Designing a nanobody against an ABM domain-containing protein

A phenylalanine on one helix marks this site on an ABM domain-containing protein from Gammaproteobacteria. It forms a hydrophobic patch with a leucine and an isoleucine from nearby strands, while the helices also present arginines and glutamates. All structures and binding effects described here are computed, not measured.

Target sequence: MYGFILHAHTRPERAEAFEQLFRAYVEPSRAEPGCVQYHMLRDAADPSQFIFFEVWASREAFAEHTALPHMRAFSERRMDYLQRDFEIREIEMLSA

Starting nanobody: DVQLVESGGGLVQPGGSLRLSCAASESSFRFHAMAWYRQGPGEQRELVAVITPKGRTDYADSVKGRFTISRDNAKNMVYLLMSNLRPEDTAVYYCNRDAYGPWGQGTQVTVSS

Numbering runs sequentially along each chain, without an antibody scheme. In the starting model, Y100 in the binder's CDR3 loop lies against that phenylalanine, target F62. CDR1 meets target R59 and E60, CDR2 forms salt bridges with target E64 and R72, and the framework covers target S75, E76 and R78. Each candidate is made from, and compared with, the current lead, the best design so far. Changes are always in the binder.

1. What does F31Y do in CDR1? Prediction: it is tolerated, with no real gain. Either ring rests against target R59 and E60, so the hydroxyl appears to add little. The starting design remains the current lead.

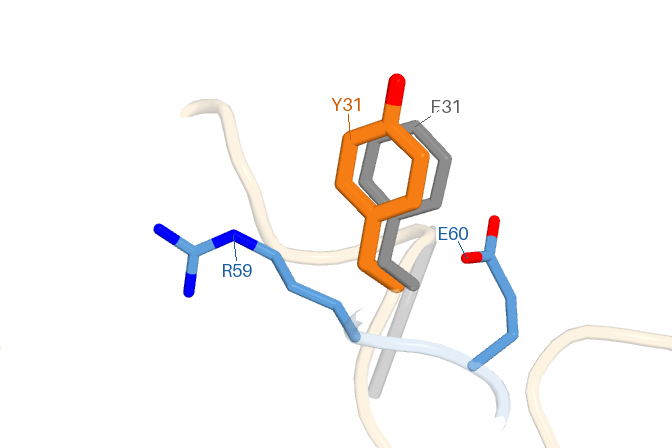
F31Y beside target R59 and E60, with the old side chain gray, the new one orange and target residues blue. Each close-up shows one of several predicted models, with close polar atoms joined by dashes; only those that persist from model to model count as bonds in the text.

2. How do V50I and T52P in CDR2 fare with D98E in CDR3? Prediction: the candidate ranks worse and is dropped. In the current lead, V50 touches target R72, T52 grazes target E64 and A67, and D98 meets target F62 and T66. The candidate cannot be placed reliably, so its contacts are unknown. Proline may distort CDR2, but no change is isolated.

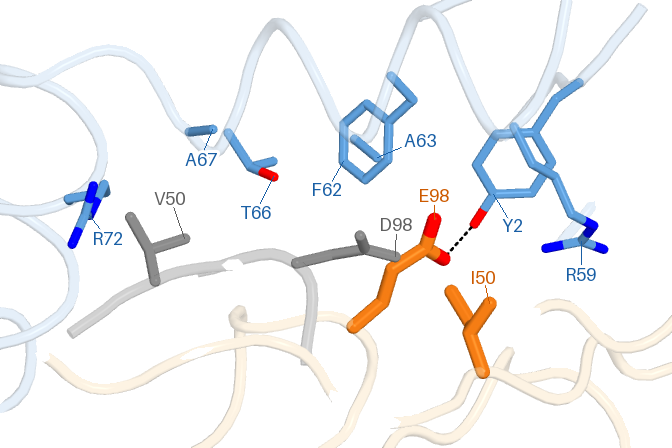
D98E and V50I, with target residues including F62, T66 and R72.

3. What follows from T52K, P53F and D58E, all in CDR2? Prediction: binding is less likely, and none is kept. Binder P53 had fitted against target E60 and A63, and binder D58 had paired with target R72. The new binding geometry is uncertain, though larger side chains might crowd the helix.

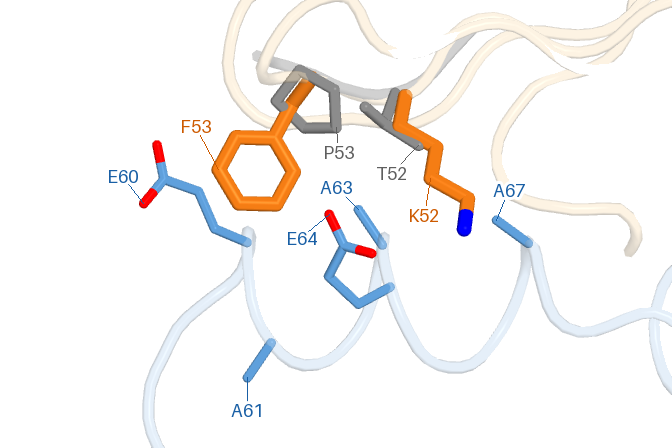
P53F and T52K laid onto the earlier design's pose, near target E60, A63, E64 and A67.

4. What happens with P53I and R56D in CDR2 plus G101T in CDR3? Prediction: they are expected to hurt, so the current lead stays. No dependable arrangement emerges. R56D puts a negative charge where arginine paired with target E64, a plausible cost. The other changes could disturb binder P53's fit on the helix or binder G101's backbone hydrogen bond to target R78.

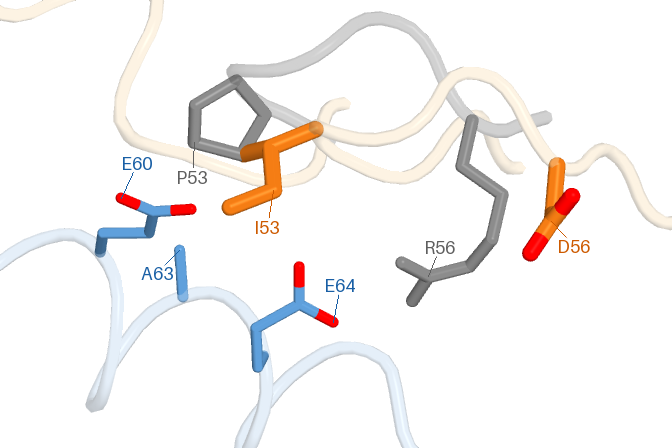
P53I and R56D beside target E60, A63 and E64.

5. What does Y100I do in CDR3? Prediction: the modelled interaction gets far stronger, and this becomes the current lead. Isoleucine keeps tyrosine's contacts with target L6, F62, F86 and I88, gives up target F4, T66 and M71, and gains a backbone hydrogen bond to target R78. Elsewhere, binder S28 reaches target R59, binder H32 touches target Y2 and hydrogen-bonds to R59, and binder A99 leaves target T66. A compact, branched side chain may seat better in the patch, despite touching less of it.

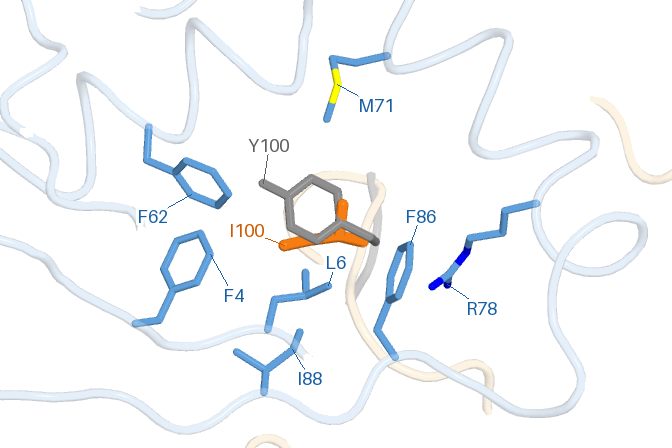
Y100I among target F4, L6, F62, M71, R78, F86 and I88.

6. How does D98Y fare in the same loop? Prediction: it ranks far worse and is discarded. Aspartate lay against target F62 and T66, whereas the tyrosine candidate has no trustworthy placement. There may be too little room for a ring beside the helix.

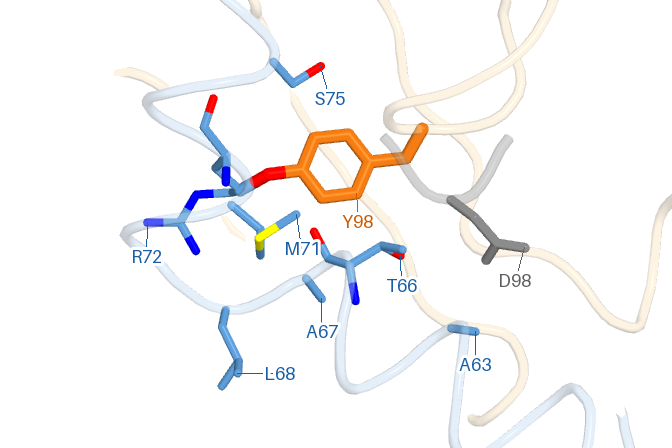
D98Y with target residues including T66, A67 and M71.

7. What comes of combining F31Y, H32R and I100Y? Prediction: the set is very damaging and is not kept. The model cannot settle the complex, leaving the CDR1 contacts around target R59 in doubt. F31Y was neutral earlier and isoleucine outranked tyrosine at the hydrophobic patch, so the reversion is the natural suspect.

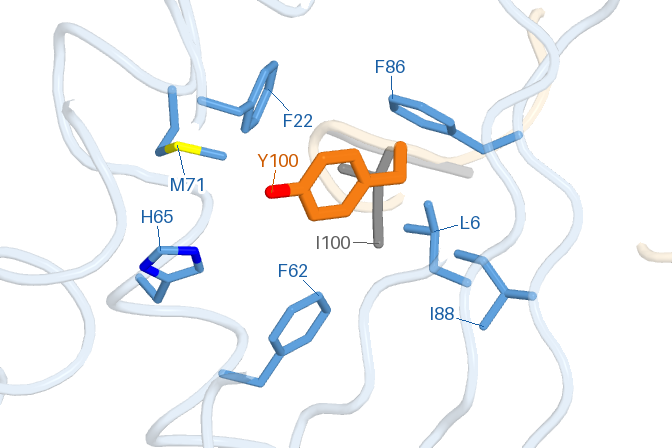
I100Y with target residues including L6, F62, F86 and I88.

8. What does S28R do in CDR1? Prediction: the ranking hardly moves, and serine stays. Arginine retains the contact with target R59 and adds a salt bridge to target E90, while binder Q44 gains a hydrogen bond to target D80. Repulsion from the positive R59 may offset these gains.

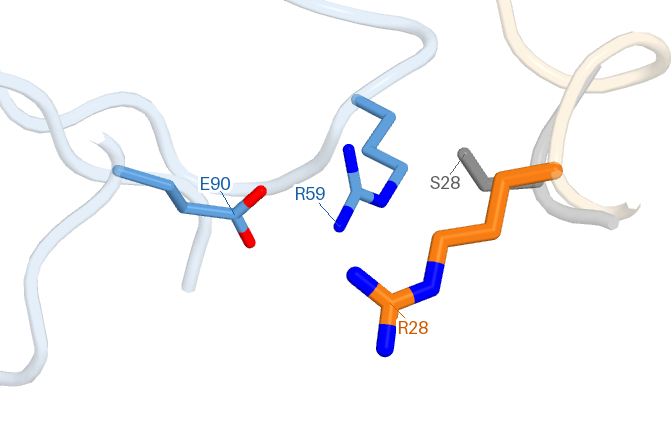
S28R with target R59 and E90.

9. How does CDR3 respond to N96Y, R97Y and I100Q? Prediction: the candidate is far less likely to bind and is set aside. Previously, binder N96 skimmed target S75 and R78, and binder R97 hydrogen-bonded to target Y2. The new contacts are unresolved. Polar glutamine probably suits the hydrophobic patch poorly, although the added rings could also interfere.

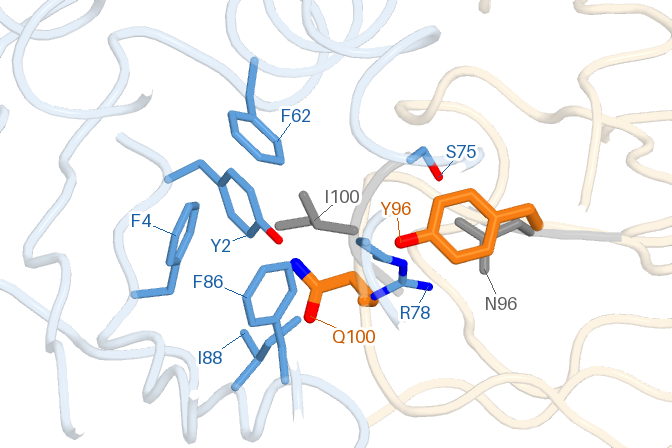
I100Q and N96Y laid onto the earlier design's pose, near target F62, S75, R78 and I88.

10. What is the effect of T52A, I100L and P102V? Prediction: the modelled interaction gets much weaker, so the current lead holds. Binder I100 had occupied the patch and binder P102 had touched target D85, but the candidate finds no convincing position. Leucine is also hydrophobic, so side-chain shape may matter, though the accompanying changes prevent a firm conclusion.

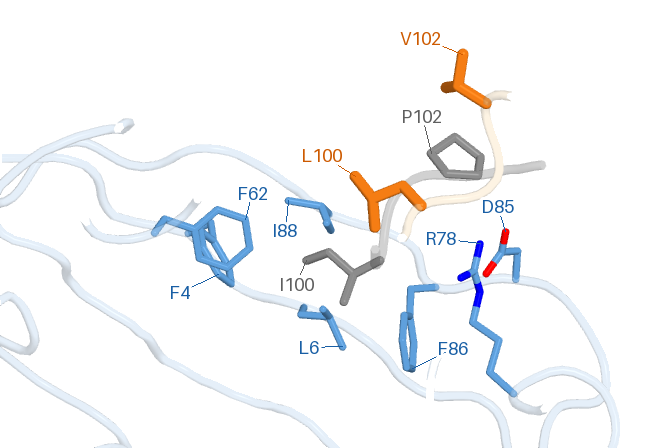
I100L and P102V with target residues including F62, D85, F86 and I88.

11. What do V50L, T52V and N96D do together? Prediction: they are advantageous, and all pass into the current lead. Binder L50 keeps the contact with target R72 and extends to A67. Binder D96 turns a marginal contact with target R78 into a salt bridge, while V52, like threonine, only brushes target E64 and A67. Binder H32 loses its hold on target Y2 and R59. Added packing and charge pairing could each contribute, but their shares cannot be separated.

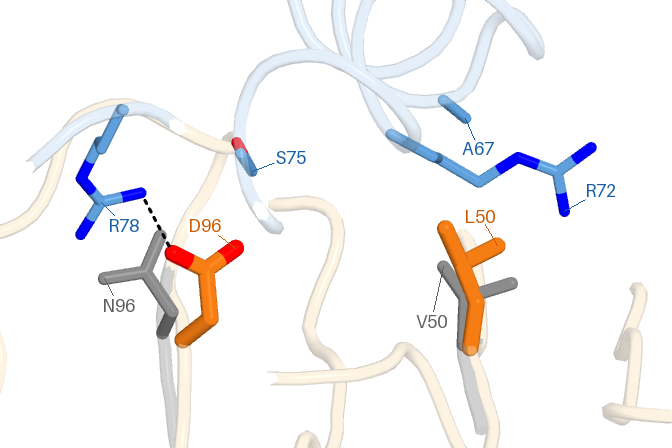
V50L and N96D with target A67, R72, S75 and R78.

12. Where do S28N, L50M and I100V leave the design? Prediction: it ranks about the same, and none is adopted. Binder N28 still meets target R59, and binder M50 still meets target A67 and R72. Valine retains target L6, F62 and F86 but loses I88. Like isoleucine, it branches at the beta carbon, which may preserve the fit.

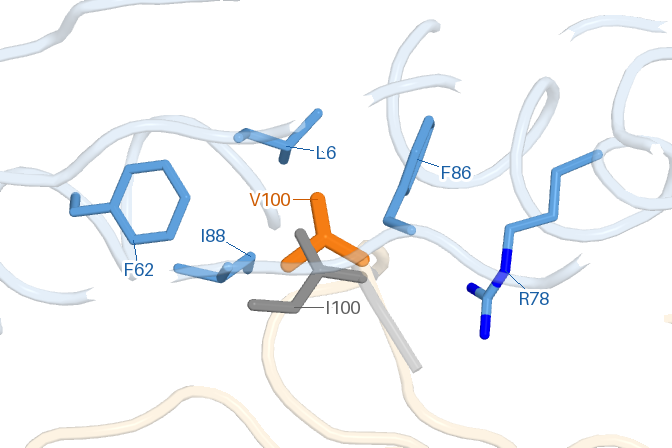
I100V among target L6, F62, R78, F86 and I88.

13. What does P102R do in CDR3? Prediction: binding is about as likely as before, so proline remains. Arginine touches target D85 as proline did, without forming a salt bridge. Binder G101 gains a backbone hydrogen bond to target R78, to no evident benefit.

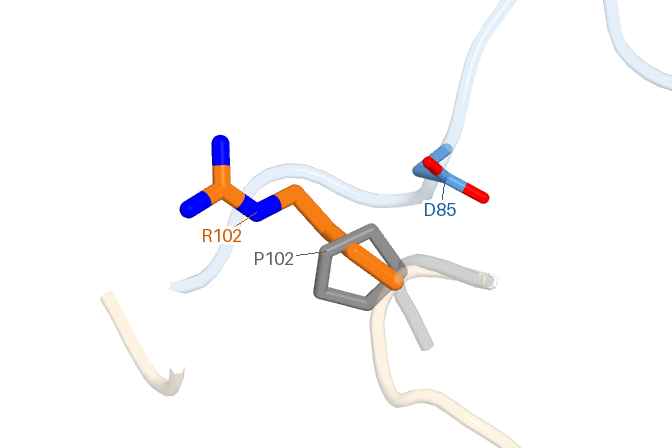
P102R beside target D85.

14. How does I100E fare? Prediction: it is expected to hurt greatly and is rejected. Isoleucine nestled against target L6, F62, F86 and I88, and with glutamate no reliable complex appears. Burying a charge among these nonpolar side chains is probably costly.

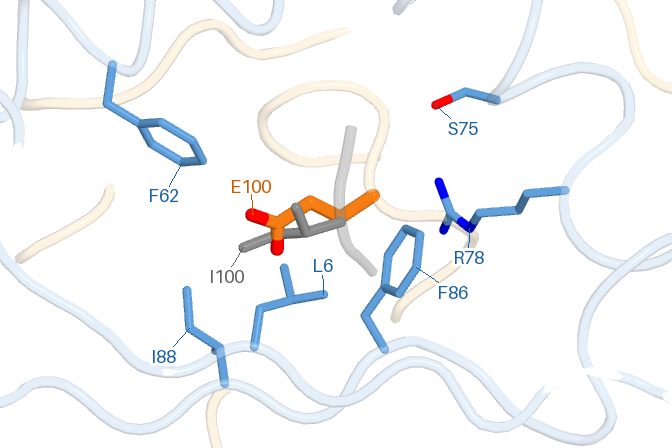
I100E laid onto the earlier design's pose, near target L6, F62, F86 and I88.

15. What does H32R do alone? Prediction: it ranks better and joins the current lead. Histidine by now only grazed target R59 and A63, whereas arginine hydrogen-bonds to target Y2. Binder D98 also gains a hydrogen bond to target T66, while binder A99 loses its backbone bond to target S75. The new bonds seem to outweigh that loss and the nearby positive charge of target R59.

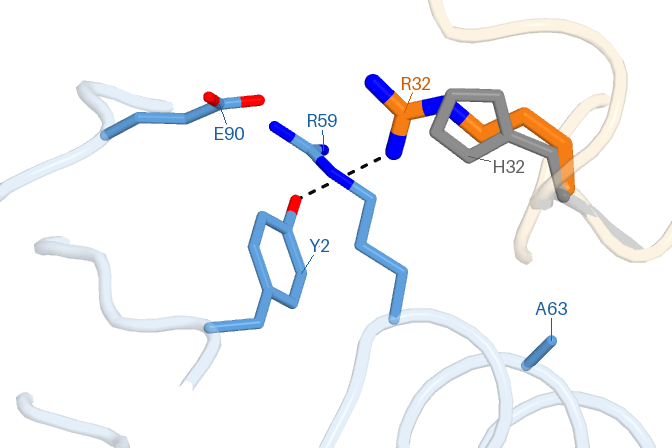
H32R with target Y2, R59, A63 and E90.

16. What about T57I in CDR2? Prediction: it is neutral, and threonine stays. Neither side chain makes lasting contact with the target, which likely explains the indifference.

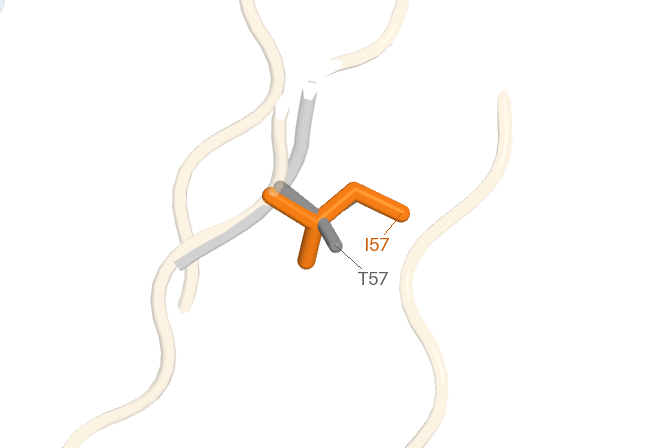
T57I, with no target residue close enough to draw.

17. What results from A33M, V52K and I100M? Prediction: the candidate ranks far worse and is dropped. Binder M33 adds target T66 and A67 to alanine's contact with A63. Binder K52 forms a salt bridge with target E64, but binder R56 loses its own, and binder D98 loses its hydrogen bond to target T66. M100 touches target F62 and I88, just as isoleucine does in the current lead. The lost bonds may matter, but the contacts do not fully explain so large a fall.

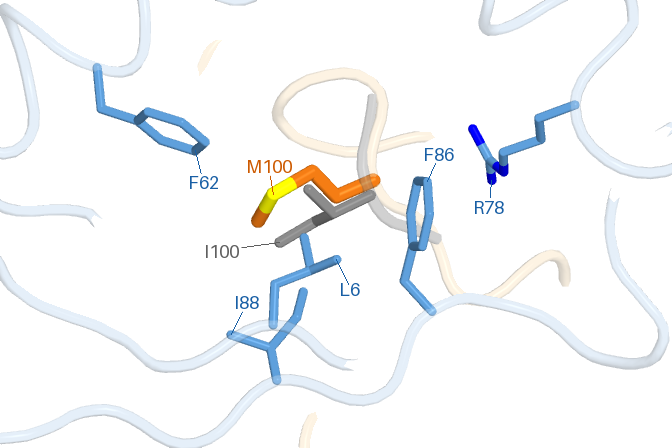
I100M among target L6, F62, R78, F86 and I88.

18. How do F31L, D96K and I100F fare? Prediction: binding is far less likely, and the current lead stands. The candidate's orientation is uncertain. Lysine would face target R78 where aspartate paired with it, phenylalanine may crowd the patch, and leucine removes the ring beside target R59 and E60. Any of these could contribute.

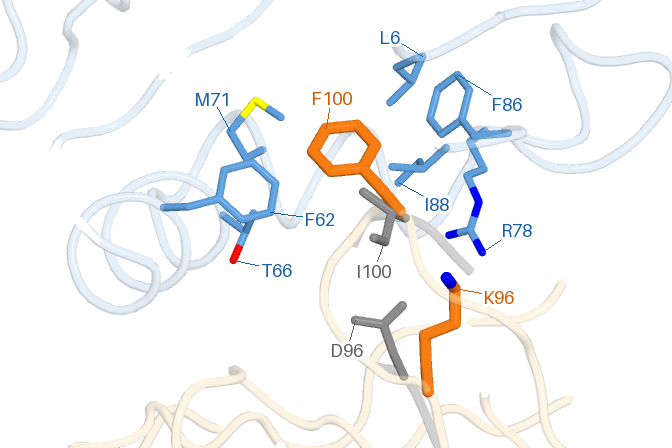
I100F and D96K with target residues including F62, R78 and I88.

The best design overall is candidate 15, which carries H32R, V50L, T52V, N96D and Y100I. It ranks far better than the start, and its interface is predicted with confidence.

Final nanobody: DVQLVESGGGLVQPGGSLRLSCAASESSFRFRAMAWYRQGPGEQRELVALIVPKGRTDYADSVKGRFTISRDNAKNMVYLLMSNLRPEDTAVYYCDRDAIGPWGQGTQVTVSS

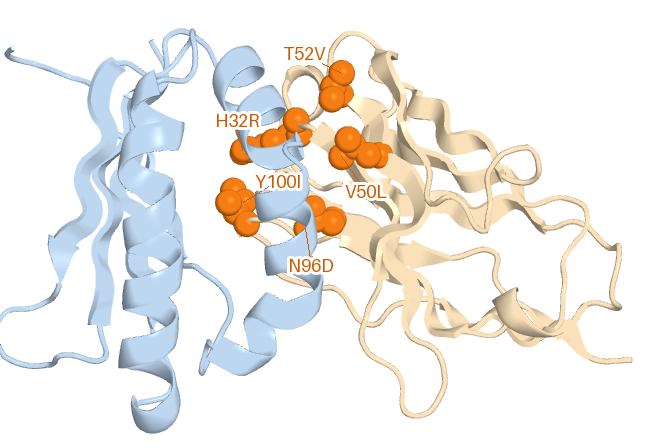
The whole final complex, with the target pale blue, the binder pale orange and side chains that differ from the start as orange spheres.

Above all, the predictions favor a compact, beta-branched hydrophobic residue at binder position 100, against target F62 and I88. Isoleucine has the clearest support, and valine is tolerated in combination. Around it, they favor arginine at binder 32 to reach target Y2 and, as part of a jointly tested set, leucine at 50 against target A67 and R72 and aspartate at 96 opposite target R78. The modelled interface also retains binder R56 paired with target E64, binder D98 against target F62 and T66, an aromatic ring at binder 31, and framework Y37, L47 and W103 along the target's helical surface.

The predictions argue directly against tyrosine or glutamate at binder 100 and tyrosine at 98. Leucine, methionine, glutamine and phenylalanine at 100, and charge reversals at 56 or 96, also look best avoided, although each appears only alongside other changes.